# Designing a minibinder against a bacterial GIY-YIG protein

The target is a bacterial GIY-YIG domain-containing protein.

Target sequence: MRCFLYILKSLKDQEYYIGIAEDVEKRLKQHNAGKTFSTRSRRPFLLIYEEEHPTREAARKREMFLKSYAGVKEKRKIVNRIKNIGL

Starting binder: QESFYERIARQFYDIYQDAREEEGEDFDREEFRKLYRQLAEFLSGVVDPEERKALTRYFAALFEAIEEDQ

Every structure here is computed, and every outcome comes from comparing predicted interfaces rather than from measurement.

## 1. Q11E

We begin with Q11E, which is expected to hurt. In the binder's first helix, Q11 rests against target L28, L46 and L47 and hydrogen bonds to the L47 backbone. With glutamate, no reliable pose emerges. It cannot donate a hydrogen bond and brings charge among leucines, either of which could explain the loss. The starting binder remains our working design.

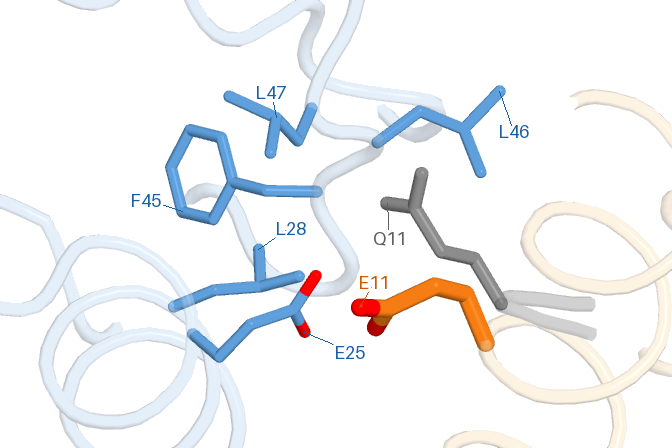
Q11E, laid onto the earlier pose, near target L28, L46 and L47, with the old side chain gray, the new one orange and target residues blue. Only one of the repeated predictions is pictured each time, with dashes for its possible hydrogen bonds; the text counts only contacts that most of the models share.

## 2. R7D

Reversing a first-helix charge with R7D leaves computed binding about level. Binder R7 forms salt bridges with target E25 and E50, whereas aspartate only grazes L47. The binder shifts, losing its R10 salt bridge and the contacts of F4 and I8 with target L87, while its Q38 and F42 engage target Q14 and K9, respectively. Those gains may offset the losses. We keep R7.

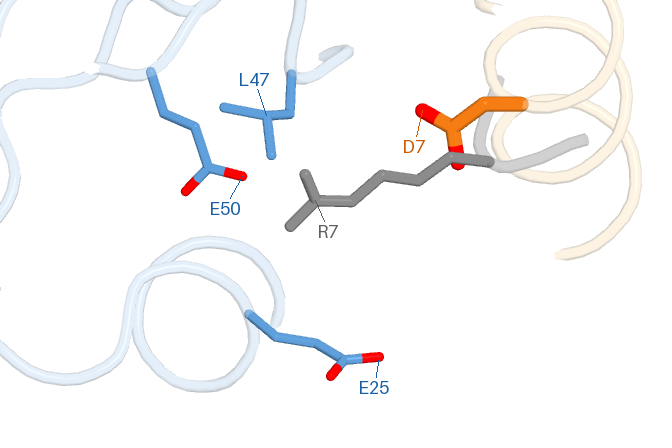
R7D beside target E25, L47 and E50.

## 3. R10P

With R10P, computed binding goes down. Binder R10 pairs with target E25, and the variant has no dependable pose. Proline removes the charge, but it also lacks the backbone NH that a helix needs, so distortion of the first helix is a plausible cause. We discard it.

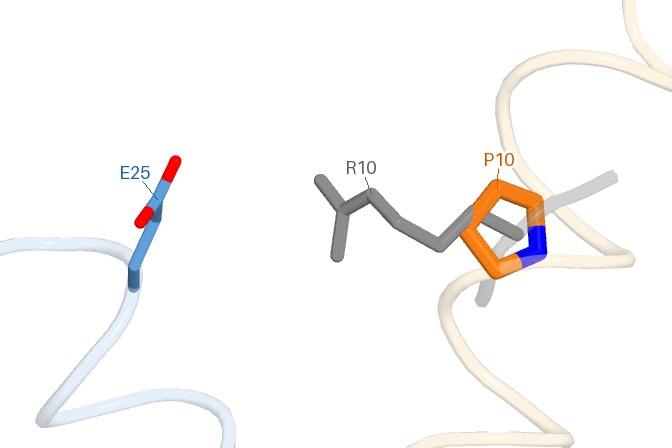
R10P with target E25.

## 4. R7S, L35M and F42I

Together, R7S, L35M and F42I make little predicted difference. Serine gives up the salt bridges to target E25 and E50. In the binder's second helix, M35 still lies against target L11, and I42 keeps target L87 while adding G86. Hydrophobic replacements appear tolerable here, and R7 again looks dispensable in this design. None is carried forward.

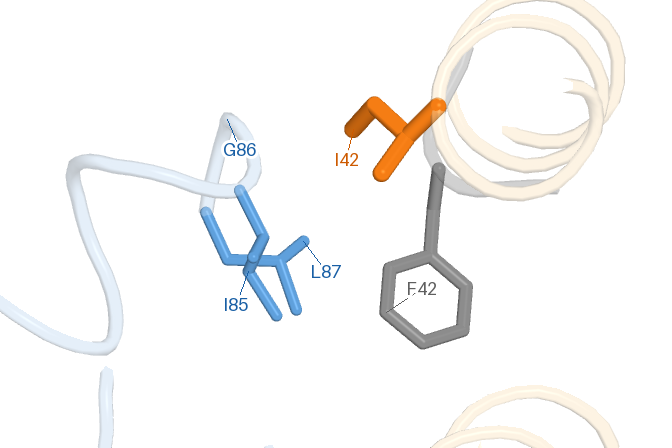
F42I next to target I85, G86 and L87.

## 5. R10D

R10D is expected to hurt. The binder's arginine, partner to target E25, becomes an acid, and the model cannot place the variant with confidence. Like charges would now face each other, so repulsion is a reasonable inference. The working design keeps R10.

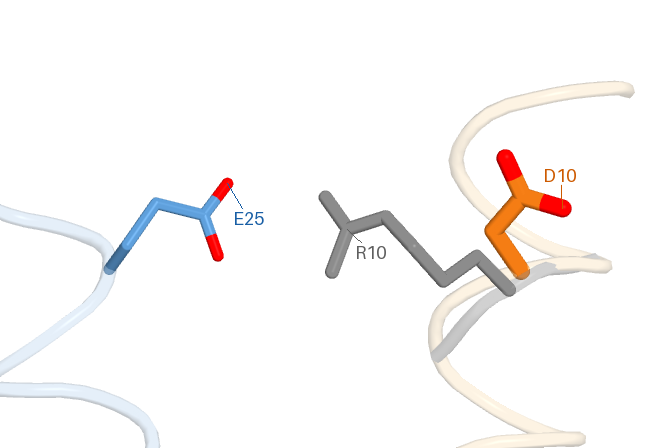
R10D with target E25.

## 6. R10D, Q11N and L35F

Computed binding also falls when R10D is joined by Q11N and L35F. Besides the charge reversal near target E25, this variant shortens the amide that reaches the target's L47 backbone and puts a bulky ring where leucine meets target L11. Its pose is uncertain. Since R10D is unfavorable alone, we cannot judge the other two mutations, and we drop all three.

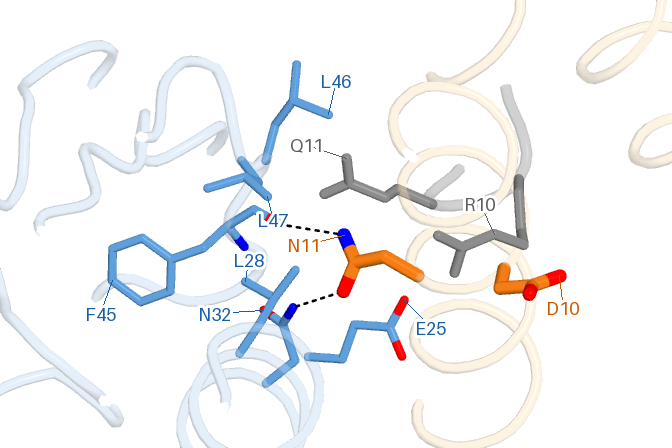
Q11N and R10D near target E25, L28, L46 and L47.

## 7. R10D, K34R and Q38P

Combining R10D with K34R and Q38P is likewise expected to hurt. Binder K34 has no lasting target contact, and Q38 only brushes target L11 and Q14. Proline could disrupt the second helix, but R10D alone might account for the missing pose. The working design stays put.

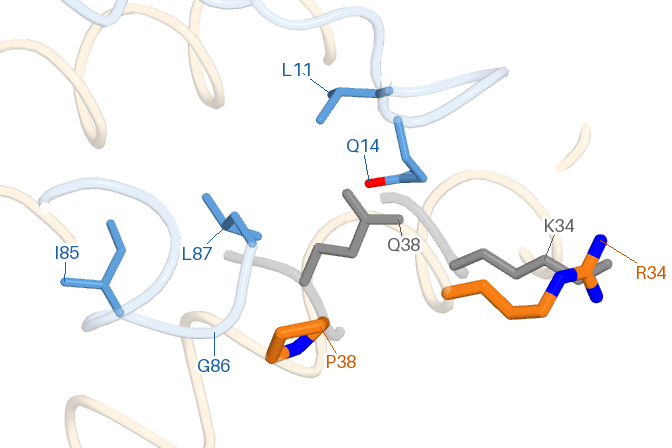
Q38P and K34R with target L11, Q14 and L87.

## 8. F4S, I15L and F42R

For F4S, I15L and F42R, computed binding goes down. Binder F4 covers target I48, I85 and L87, I15 meets P44, and F42 also leans on L87. No convincing pose survives. Trading two aromatic rings for polar side chains probably costs hydrophobic contact, though the mutations are not separated. We set them aside.

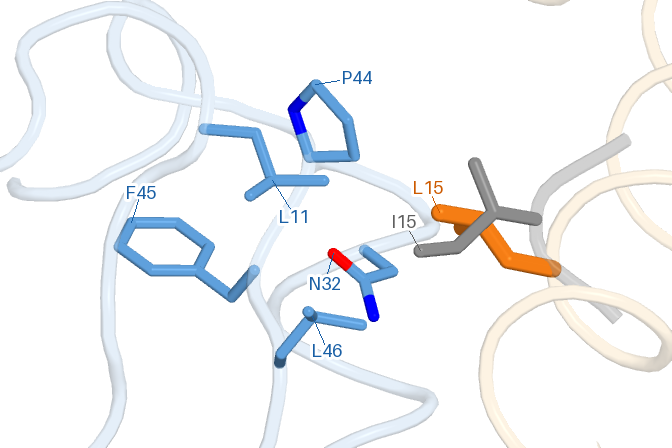
I15L near target N32, P44 and L46.

## 9. R10H

R10H is expected neither to help nor to hurt. Histidine is shorter and mostly neutral, a poor substitute in the salt bridge with target E25, and the pose is too uncertain to read. Still, the result suggests that proline and aspartate do harm beyond simply removing arginine. We stay with R10.

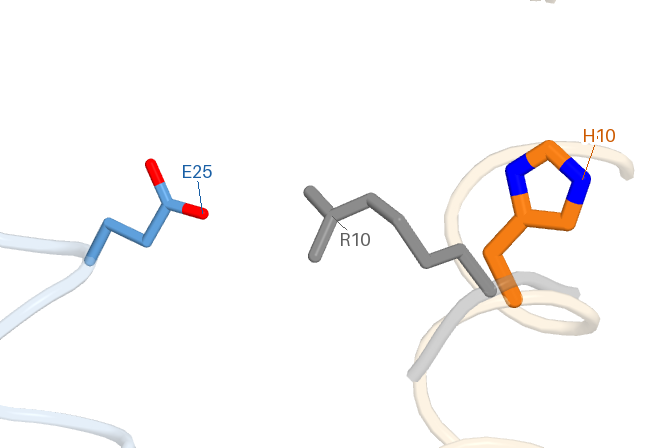
R10H with target E25.

## 10. F4I, E22R and F42I

With F4I, E22R and F42I, computed binding holds roughly steady. Of the target residues under binder F4, isoleucine retains only I85. Meanwhile R22, at a previously idle first-helix position, reaches target A33, and I42 touches G86 and L87. Binder Y5 also settles against target I85 and hydrogen bonds to its backbone. Gains and losses may cancel, and we adopt nothing.

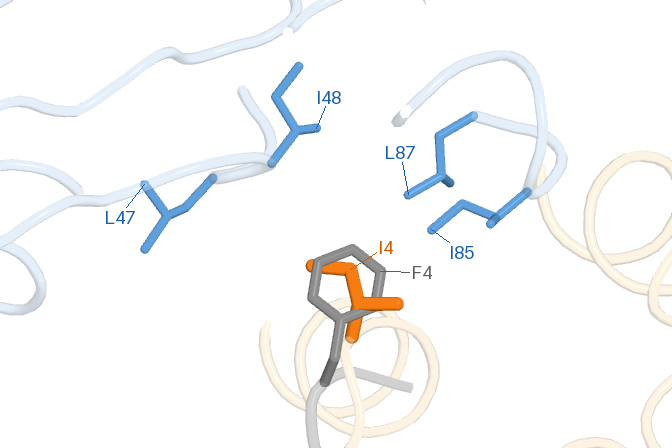
F4I beside target I48, I85 and L87.

## 11. D18A

D18A is expected to help. Neither aspartate nor alanine at this first-helix position holds a steady contact with the target, so the contacts do not explain the gain. Alanine favors helices more than aspartate does and might steady the binding helix. This variant becomes the working design.

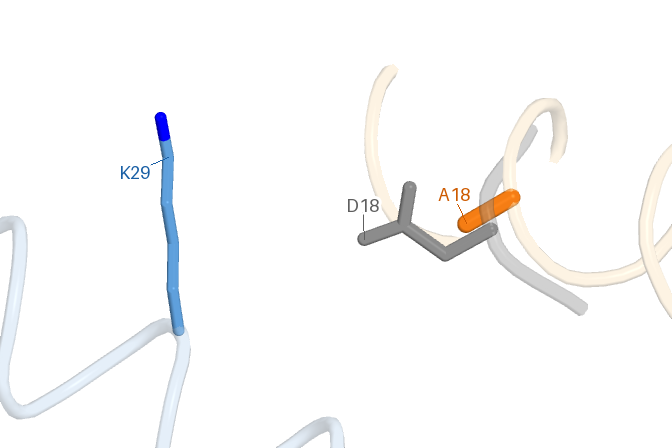
D18A with target K29.

## 12. S3P, F4I and Q38I

Adding S3P, F4I and Q38I sends computed binding down. Binder S3 lies in a loop with no stable target contact, F4 sits on target I48, I85 and L87, and Q38 skims L11 and Q14. The variant lacks a trustworthy pose. F4I was tolerated in other company, so we cannot simply blame the lost ring. We keep the working design.

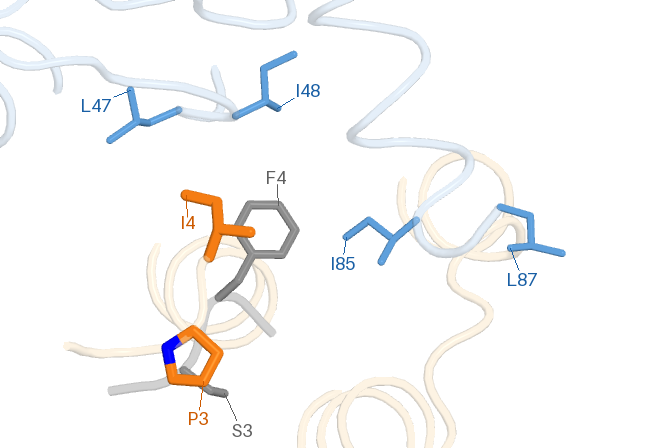
F4I and S3P near target I48, I85 and L87.

## 13. Q11K, E31N and F42L

Q11K, E31N and F42L are expected to hurt as a group. Lysine puts a charge where binder Q11 meets target L46 and bonds to the L47 backbone. Binder E31, in the second helix, has no regular partner, and leucine shrinks the F42 contact with target L87. No clear pose results. Given Q11E, lysine is a suspect, but it is not isolated. None is retained.

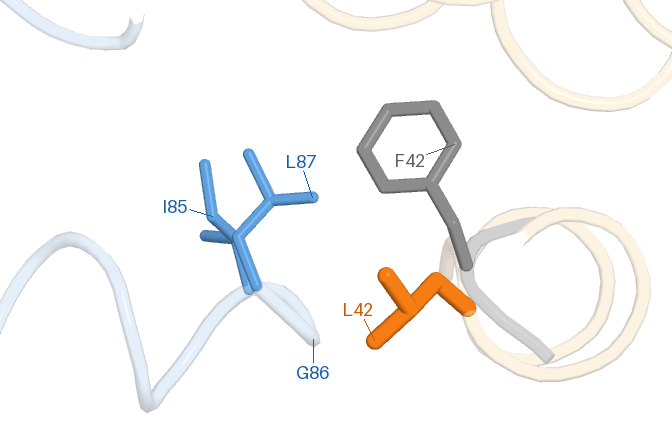
F42L, laid onto the earlier pose, beside target I85, G86 and L87.

## 14. Q11N

Q11N on its own is expected to hurt badly. Asparagine keeps the amide but is one carbon shorter, and the model no longer settles on a pose. Presumably it cannot both lie against target L46 and reach the L47 backbone. In this arrangement, binder position 11 seems to need glutamine's length as well as its neutral amide, so Q11 stays.

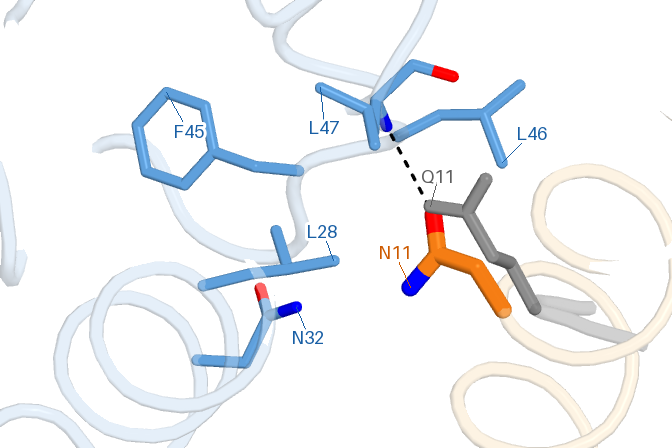
Q11N near target L28, L46 and L47.

## 15. I15N

With I15N, computed binding drops steeply. Binder I15 offers a hydrophobic surface to target P44, and with asparagine the pose becomes unreliable. A small polar amide is probably a poor partner for that proline ring while the helix sits this way. The working design is unchanged.

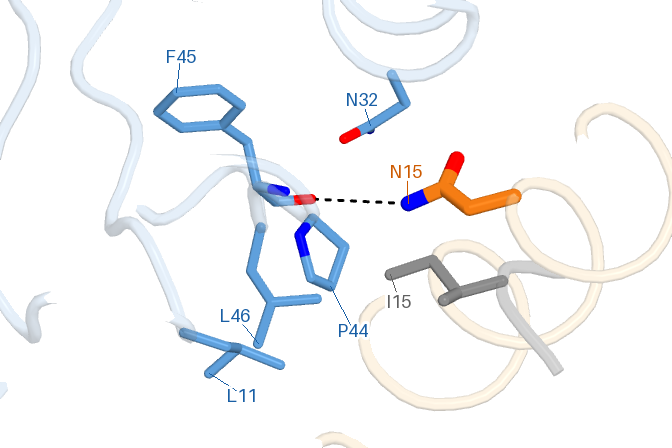
I15N near target N32, P44 and L46.

## 16. I8N, I15N and Y58E

When I8N, I15N and Y58E come together, computed binding goes up sharply. The binder shifts. Where its I8 touched target L87, N8 now lies on L46 and L47 and hydrogen bonds to the L47 backbone, taking over the role of Q11. Binder Q11 instead meets target L28, K29 and N32, hydrogen bonding to N32.

Binder N15 trades the old contact with target P44 for K29, bonding to its backbone, while F4 leaves L87 and gains L47, Y49 and E50. Position 58, in the binder's third helix, makes no steady contact before or after.

So a mutation that is costly alone can fit once the helix moves and gives it a polar partner. N8 plausibly anchors the new pose, but no variant separates I8N from Y58E. All three enter the working design.

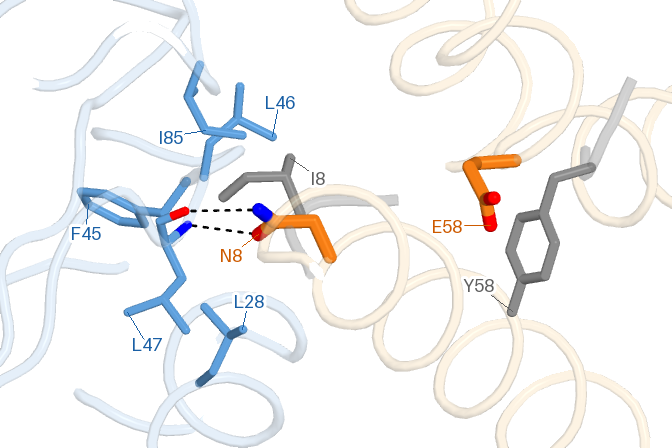
I8N and Y58E, with the old binder laid onto the new pose, near target L28, L46 and L47.

## 17. F42T

F42T is expected to hurt considerably. In the new pose, binder F42 spans target L11 and L46, but threonine reaches only L11. New contacts from binder L35 to target R43 and binder L39 to target L11 do not compensate. The small, polar side chain probably leaves this hydrophobic patch poorly covered. We keep F42.

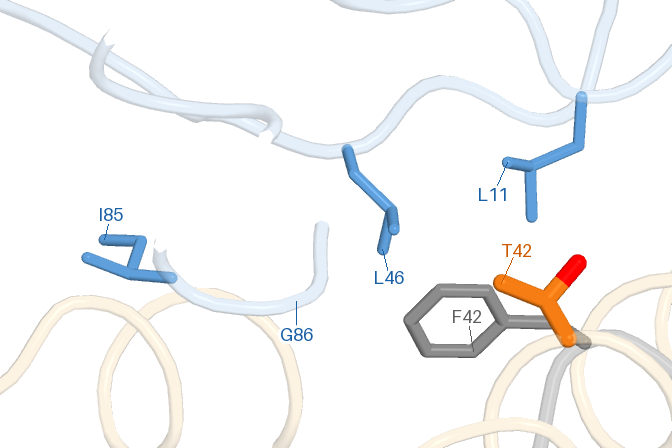
F42T beside target L11 and L46.

## What this target wants

The best design overall is variant 16, which carries I8N, I15N, D18A and Y58E. Its modelled interface is confident, and its predicted binding is far stronger than the starting binder's.

Final binder: QESFYERNARQFYDNYQAAREEEGEDFDREEFRKLYRQLAEFLSGVVDPEERKALTREFAALFEAIEEDQ

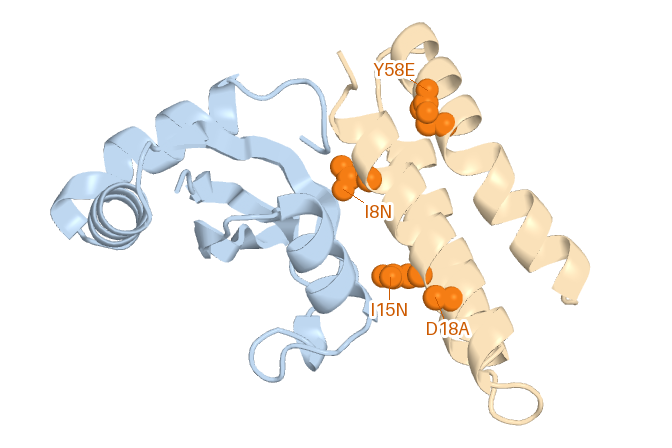
The final complex, with the target pale blue, the binder pale orange and side chains that differ from the start as orange spheres.

The predictions favor a neutral amide that reaches the backbone of target L47. Binder Q11 supplies it in the starting pose, and N8 in the final one. Around it they favor large hydrophobic side chains, with binder F4 along the target strand from L47 to E50, F12 against P44 and L46, and F42 across L11 and L46.

Along the target's helix, the final model uses polar partners: binder Q11 for N32, and D14 and N15 for K29. Binder R7 and R10 pair with target E25, R7 also with E50, and binder E31 with target R43. Both arginines are replaceable in the starting design, and these salt bridges are not tested in the final pose. Away from the contacts, alanine is favored over aspartate at binder position 18.

The predictions argue against proline or aspartate at binder position 10, charging or shortening the amide that meets target L47, and threonine at binder position 42. They also disfavor asparagine at binder position 15 when it faces target P44, though it fits beside K29, so each side chain has to be judged in the pose its neighbors create.